The target was RibT protein from Lactobacillaceae.

Target sequence: MLLKYRTDYEKVAMGLLSFVPTLKKIDRLQAELQWYQESDQRQLLLWKDLNQDFSGIVGVEFRPGFVIVELIALTPAVRDTNQTTTILDELADMYPDDKLMGTLATTKVIAKWERAHDGK

Starting minibinder sequence: SLEGLTPRQKRHVKAVKRAKEEAEENIKTVEDAKVLLKAFKRHKEFFEKAGDEEMAEHADAQVKIVKEALEELEQ

Every structure and effect described here came from computational prediction, not measurement.

The first candidate carried N26K, in helix 1, where the asparagine rested against target A105 and made a backbone hydrogen bond with target K108. By the model's reckoning, this variant was a much weaker binder than the starting design, which remained the current lead. It could not be placed reliably on the target. A longer, positive side chain may have fitted poorly so near target K108.

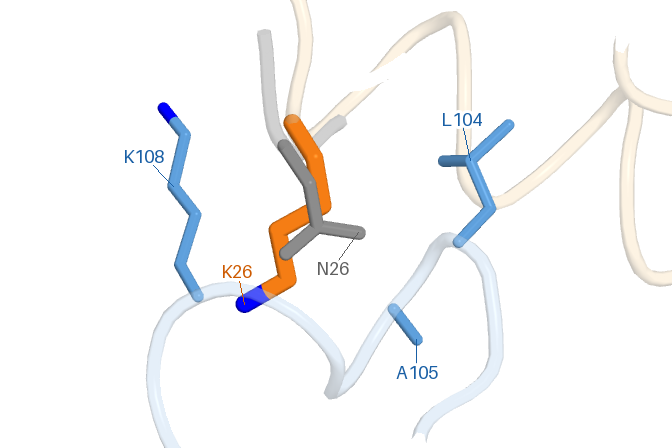
N26K with target L104, A105 and K108; in close-ups, the old side chain is gray, the new one orange and target residues blue. Dashes in these pictures mark polar contacts in a single prediction; the text goes by what most predictions agree on, which may be fewer bonds.

E22M replaced a helix 1 glutamate that lay against target L104 and A105. If tested, it would be expected to come out behind the current lead. Its binding position was uncertain, but the result suggested that this site needed more than nonpolar packing, despite its leucine and alanine neighbors.

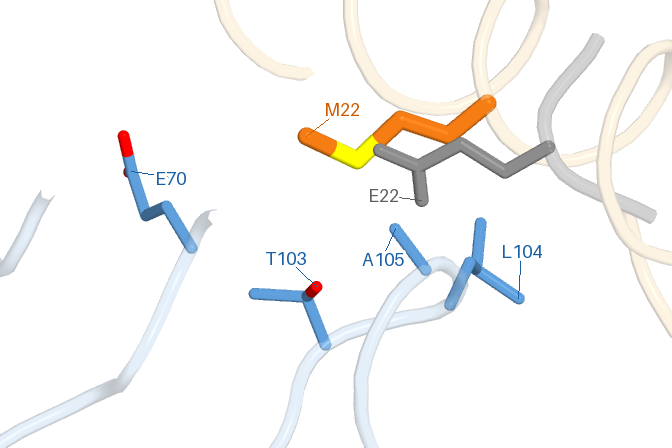
E22M with target E70, T103, L104 and A105.

In helix 2, H43L changed a histidine in contact with target M101. As predicted here, it was a large loss for binding, and no dependable complex emerged. Leucine usually suits a methionine neighbor, so the flat shape or polar nitrogens of the histidine ring may have mattered.

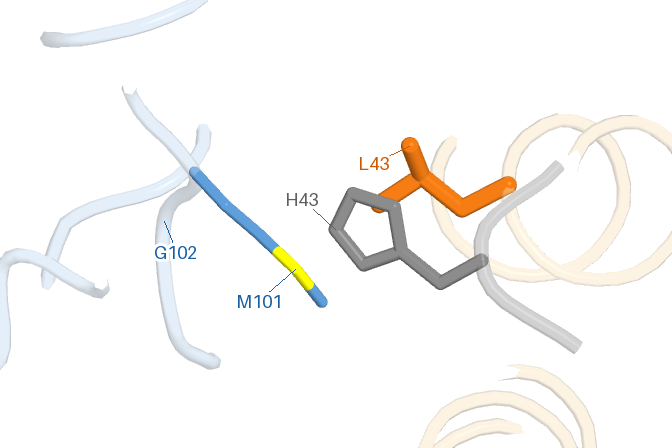
H43L with target M101 and G102.

A19L+D32R+H43A altered an alanine that grazed target L104, an aspartate salt-bridged to target K108, and the histidine on target M101. The binder bearing these changes was predicted to engage the target far less tightly than the current lead, and its placement was unresolved. Charge reversal opposite the lysine was a plausible cause, although it could not be separated from the other changes.

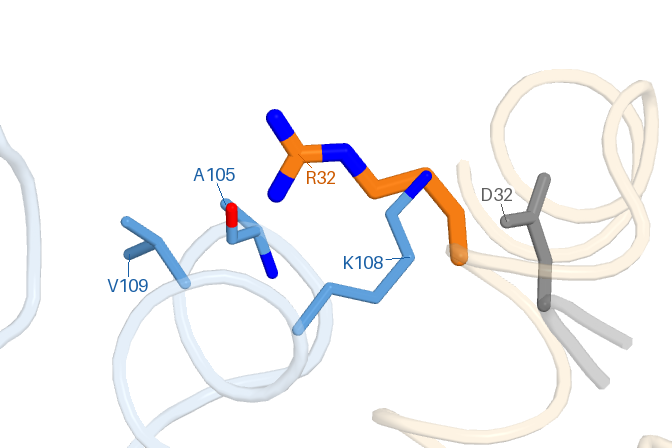
D32R, with the variant overlaid on the earlier design's pose, beside target A105, K108 and V109.

The A39N variant was built from the current lead, at a helix 2 alanine that only just reached target T107. Toward the target, it was computed to be the weaker binder. The asparagine hydrogen-bonded to T107, and binder R18 gained contact with target W35. These gains did not explain the decline; perhaps stripping water from the amide cost more than the bond returned.

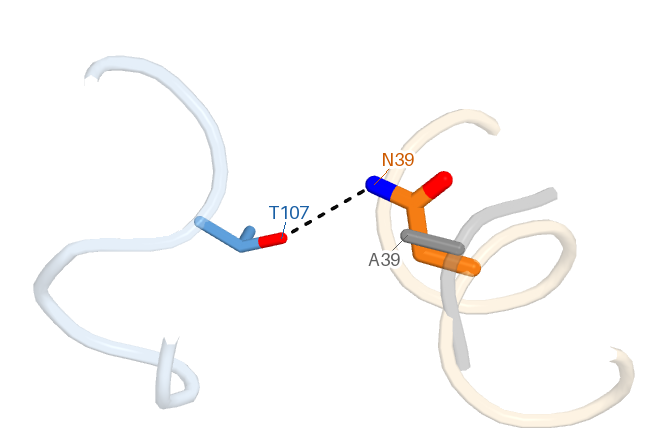
A39N with target T107.

D32P+L36F+F47M changed three helix 2 residues: the aspartate paired with target K108, a leucine against target L104 and T107, and a phenylalanine on target M101. The model judged this candidate a much weaker binder than the current lead and gave it no trustworthy position. Proline cannot form a salt bridge and can disturb a helix, but either of the other changes could also have contributed.

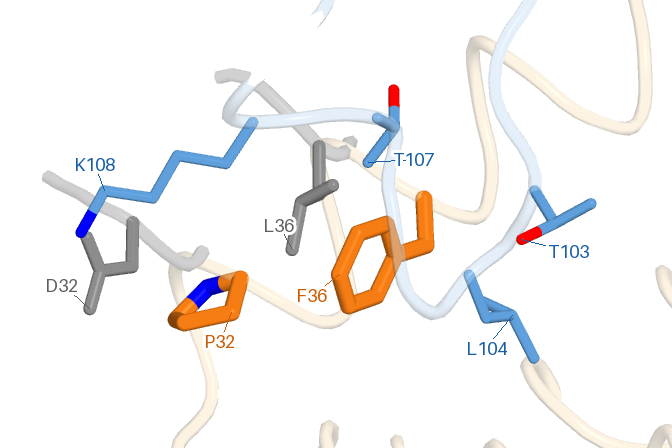
L36F and D32P with target T103, L104, T107 and K108.

E22H returned to the glutamate beside target L104 and A105. In a test, it would be expected to fall far behind the current lead. Its contacts could not be assigned. With methionine also unfavorable, the inference was that this site preferred the charge or hydrogen-bonding geometry of a carboxylate.

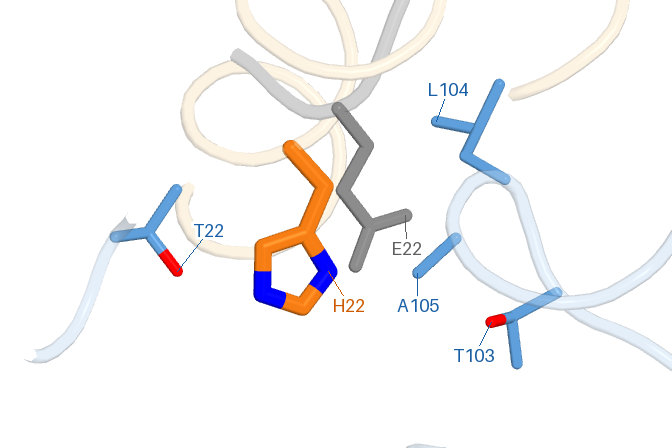
E22H with target T22, T103, L104 and A105.

E22L+H43M+F46V replaced that same glutamate, the histidine on target M101 and a phenylalanine on target F66. The prediction was a loss for binding relative to the current lead, with no settled arrangement of the two proteins. This agreed with the earlier nonpolar replacements at binder positions 22 and 43, without isolating any one change.

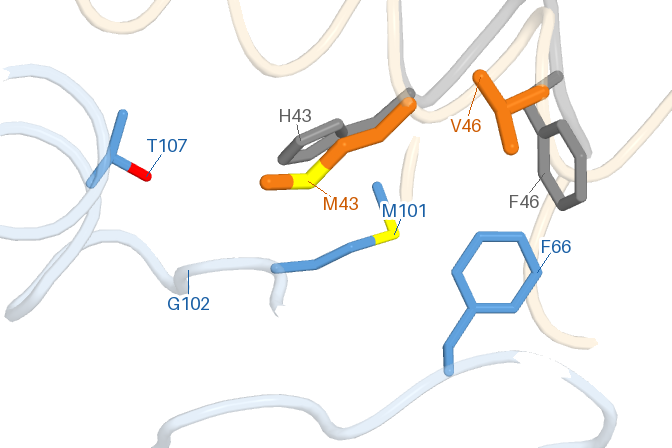
H43M and F46V with target F66, M101, G102 and T107.

In E25T+D32E+F40Y, the original residues touched target P21, target K108, and target T103 and L104, respectively. The binder bearing these changes was modelled as engaging the target much less tightly than the current lead, and its orientation was unclear. Even conservative changes can upset a close fit: an extra methylene might have misaligned the salt bridge, or a hydroxyl crowded the packing. The threonine could equally have been responsible.

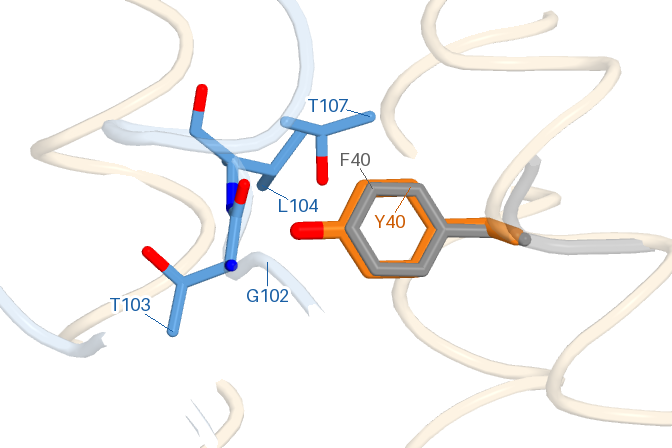
F40Y, with the variant overlaid on the earlier design's pose, beside target G102, T103, L104 and T107.

E21Y+E25Q+F47M was derived from the current lead by replacing a glutamate salt-bridged to target R28, the glutamate on target P21 and the phenylalanine on target M101. It was predicted to be the weaker binder. No reliable contacts were available, although removing the charge opposite R28 was one possible explanation.

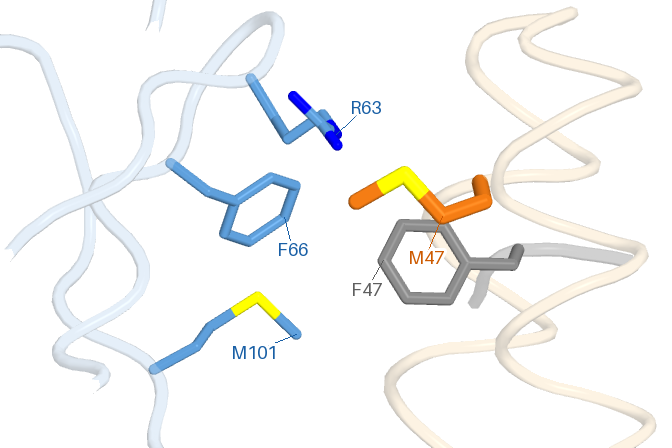
F47M with target R63, F66 and M101.

F46R changed the helix 2 phenylalanine that leaned on target F66. By the model's estimate, this variant was a far stronger binder than the current lead, and it took over that role. The arginine kept the F66 contact and also reached target M101. Elsewhere, binder K14 paired with target E38 and binder R18 met target W35, while binder D32 stopped packing against target K108. Arginine's long side chain probably covered the nonpolar patch while leaving its charged tip accessible to water.

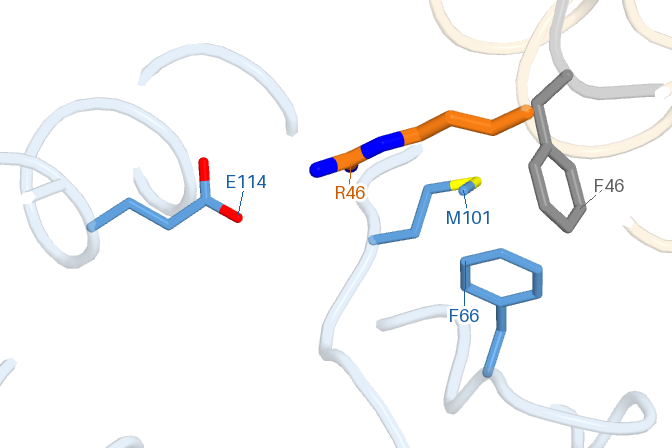
F46R with target F66, M101 and E114.

R18M+A23I+A50Y replaced an arginine that paired with target E32 and lay on target W35, plus alanines that brushed target L104 and F66. If tested, this candidate would be expected to finish far behind the current lead. The binder shifted: its M18 met target T107 and K108, its I23 grazed target M101, and its Y50 met target R28 and A31. The salt bridge to target E38 also disappeared. Losing a charged anchor while adding bulk may have displaced the helices.

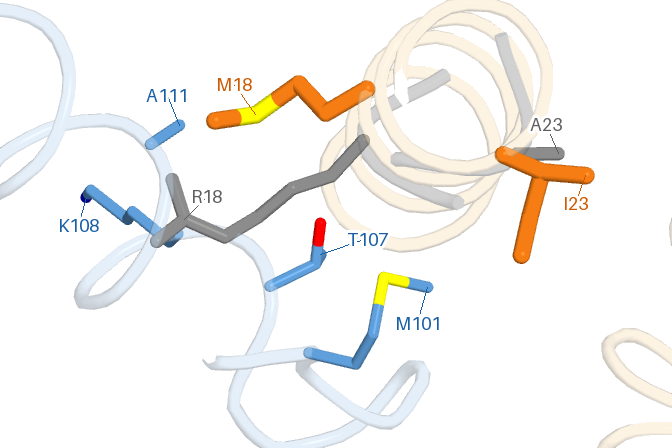
R18M and A23I, with the old binder overlaid on the new pose, beside target M101, T107, K108 and A111.

E54D shortened a helix 3 glutamate in marginal contact with target R63. As modelled, it was a loss for binding compared with the current lead. The aspartate kept the same charge and the same faint contact, so the contacts offered no explanation.

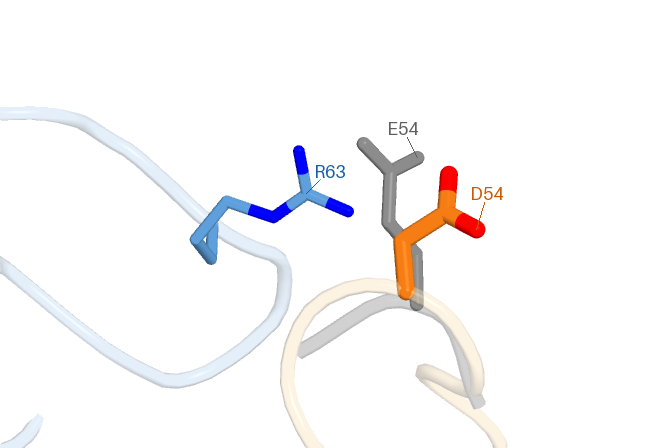
E54D with target R63.

A39Y+H43T+F47V changed the alanine near target T107, the histidine on target M101 and a phenylalanine now against target F66 and M101. This binder was predicted to hold the target far less tightly than the current lead. The tyrosine lay against target G102 and T107 and hydrogen-bonded to the G102 backbone; the threonine retained M101, and the valine only F66. Binder E21 lost its salt bridge to target R28, binder R46 left M101, and binder M55 moved from target R63 to I68. Thinner coverage of M101 may have outweighed the new bond.

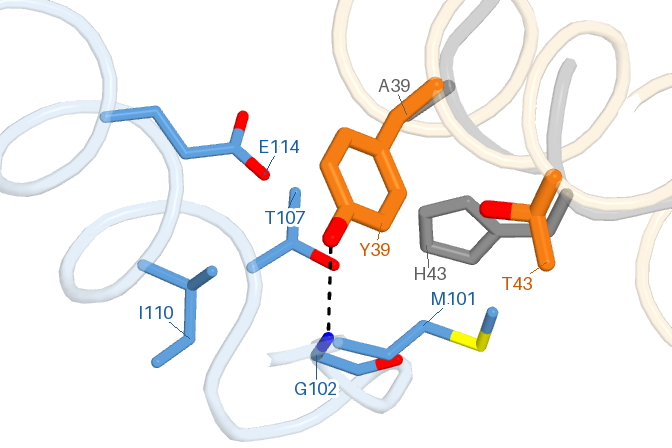
A39Y and H43T with target M101, G102, T107, I110 and E114.

The V66W variant was made from the current lead, at a helix 3 valine that scarcely touched target L104. It was computed to be much the weaker binder, with no well-defined complex. Tryptophan was probably too large for the space, disturbing either the binder's fold or the interface.

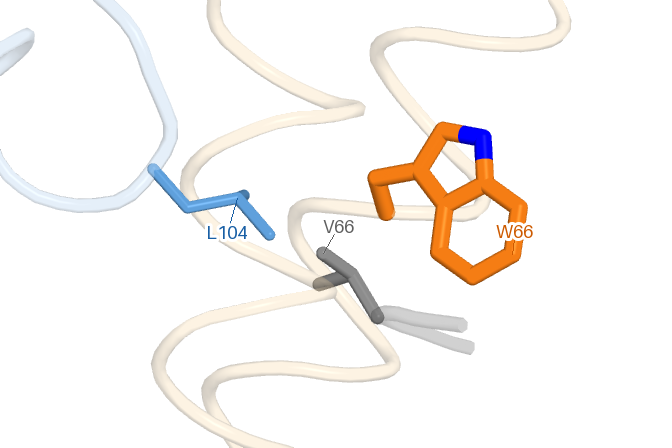
V66W, with the variant overlaid on the earlier design's pose, beside target L104.

N26I revisited the asparagine against target A105. According to the model, it gave a far weaker binder than the current lead. The isoleucine contacted target L104 instead, binder A50 gained target F66, and binder L36 lost target T107. Taken with N26K, this suggested that a compact, neutral, polar side chain suited the position better than a charged or branched nonpolar one.

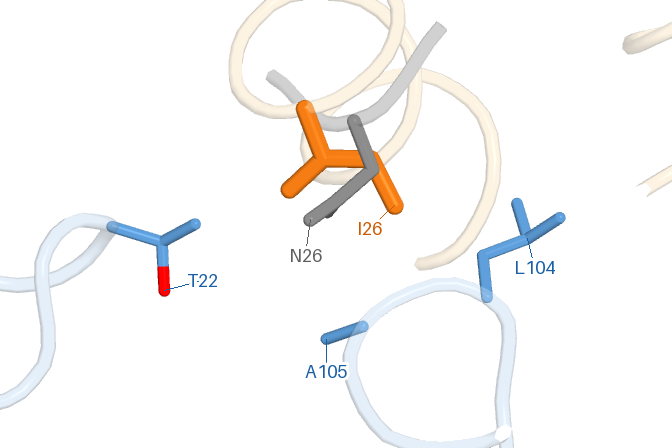
N26I with target T22, L104 and A105.

A19E replaced the helix 1 alanine at the edge of target L104. If tested, it would be expected to come out about level with the current lead, and it was not carried forward. The glutamate still only grazed L104. Binder R8 gained contact with target W35 and salt bridges to target E61 and E70, while binder K14, R18 and E22 lost contacts with target E38, W35 and A105, respectively. These exchanges may have cancelled out.

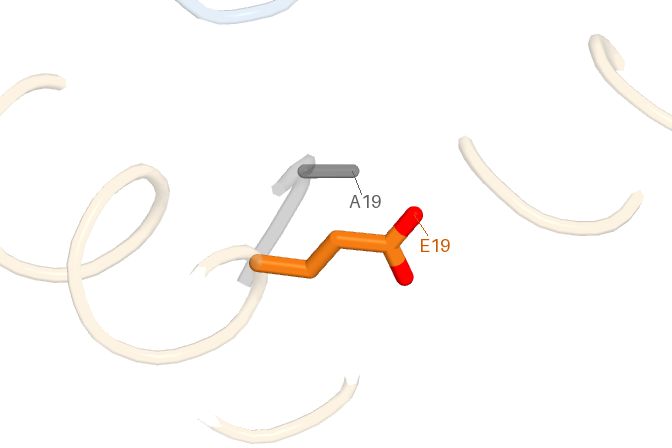
A19E, with the old binder overlaid on the new pose and no target residue near enough to be drawn.

K14E reversed the charge of a helix 1 lysine that rested on target W35 and paired with target E38. In the prediction, it was a gain for binding, and this candidate became the current lead. The glutamate gave up the salt bridge but stayed against W35 and added a hydrogen bond to it. Binder E22 gained a hydrogen bond to the backbone of target L104, despite nearing the like charge of target E70, and binder D32 again packed against target K108. The new bonds may have been worth more than the lost ion pair.

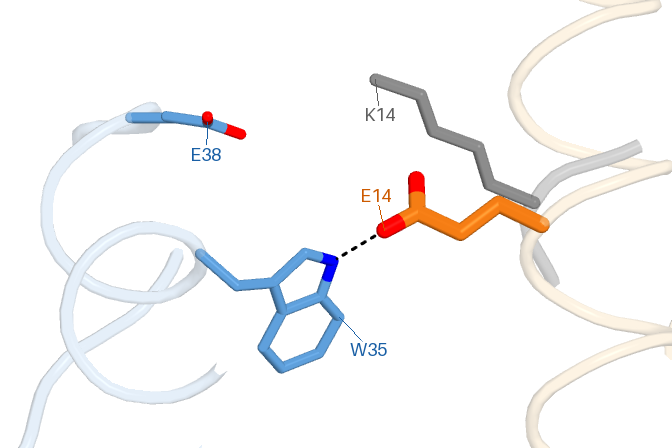
K14E with target W35 and E38.

S1G+F40M+M55F changed a terminal serine with no lasting target contact, the helix 2 phenylalanine on target T103 and L104, and a helix 3 methionine on target R63. The binder bearing these changes was predicted to engage the target more tightly than the current lead, and all three were kept. The glycine remained unengaged, the methionine lay against target L104 and T107, and the phenylalanine spanned target E61, R63 and I68. Binder E22 added a hydrogen bond to target T103, and binder A39 and H43 settled against target T107 and G102, respectively. Binder R18 lost a salt bridge to target E70, and binder D32 and L36 lost packing with target K108 and T107. A flexible chain at 40 and a broad ring at 55 plausibly improved the fit, but neither was tried alone.

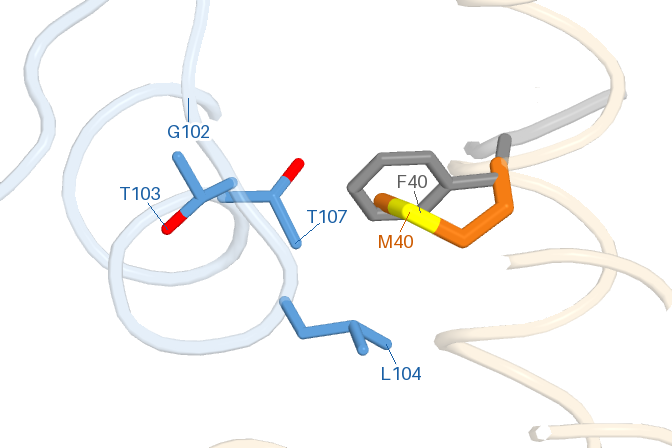
F40M with target G102, T103, L104 and T107.

This candidate was the best overall. It carried S1G+K14E+F40M+F46R+M55F and was predicted to bind far better than the starting design, through a confidently modelled interface.

Final sequence: GLEGLTPRQKRHVEAVKRAKEEAEENIKTVEDAKVLLKAMKRHKERFEKAGDEEFAEHADAQVKIVKEALEELEQ

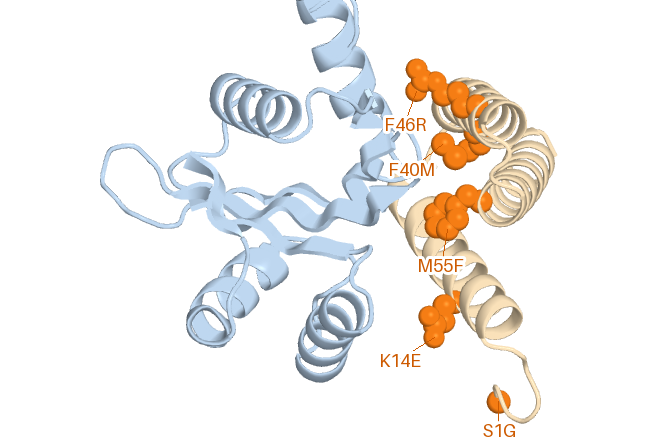
The whole final complex, with the target pale blue, the binder pale orange and side chains that differ from the start as orange spheres.

The predictions favored a binder that covered two neighboring target surfaces. On the target loop and helix from T103 to T107, they favored nonpolar binder L36 and M40 and a small A39, flanked by a hydrogen-bonding glutamate at 22 and a compact asparagine at 26. On the target strands bearing R63, F66, I68 and M101, they favored histidine at binder position 43, phenylalanines at 47 and 55, and above all arginine at 46, the largest gain from a single change. The preferences at 36, 40, 47 and 55 rested only on combined changes.

Around these surfaces, binder R18, E21, D32, R42 and D52 formed salt bridges with target E32, R28, K108, E114 and R63, respectively, and glutamate was preferred to lysine at binder position 14. The predictions argued against replacing binder E22, N26 or H43, enlarging binder A39 or V66, or shortening binder E54, and against the combinations that removed the charged partners of target E32, R28 or K108. A new hydrogen bond or extra nonpolar surface was not enough by itself to improve predicted binding.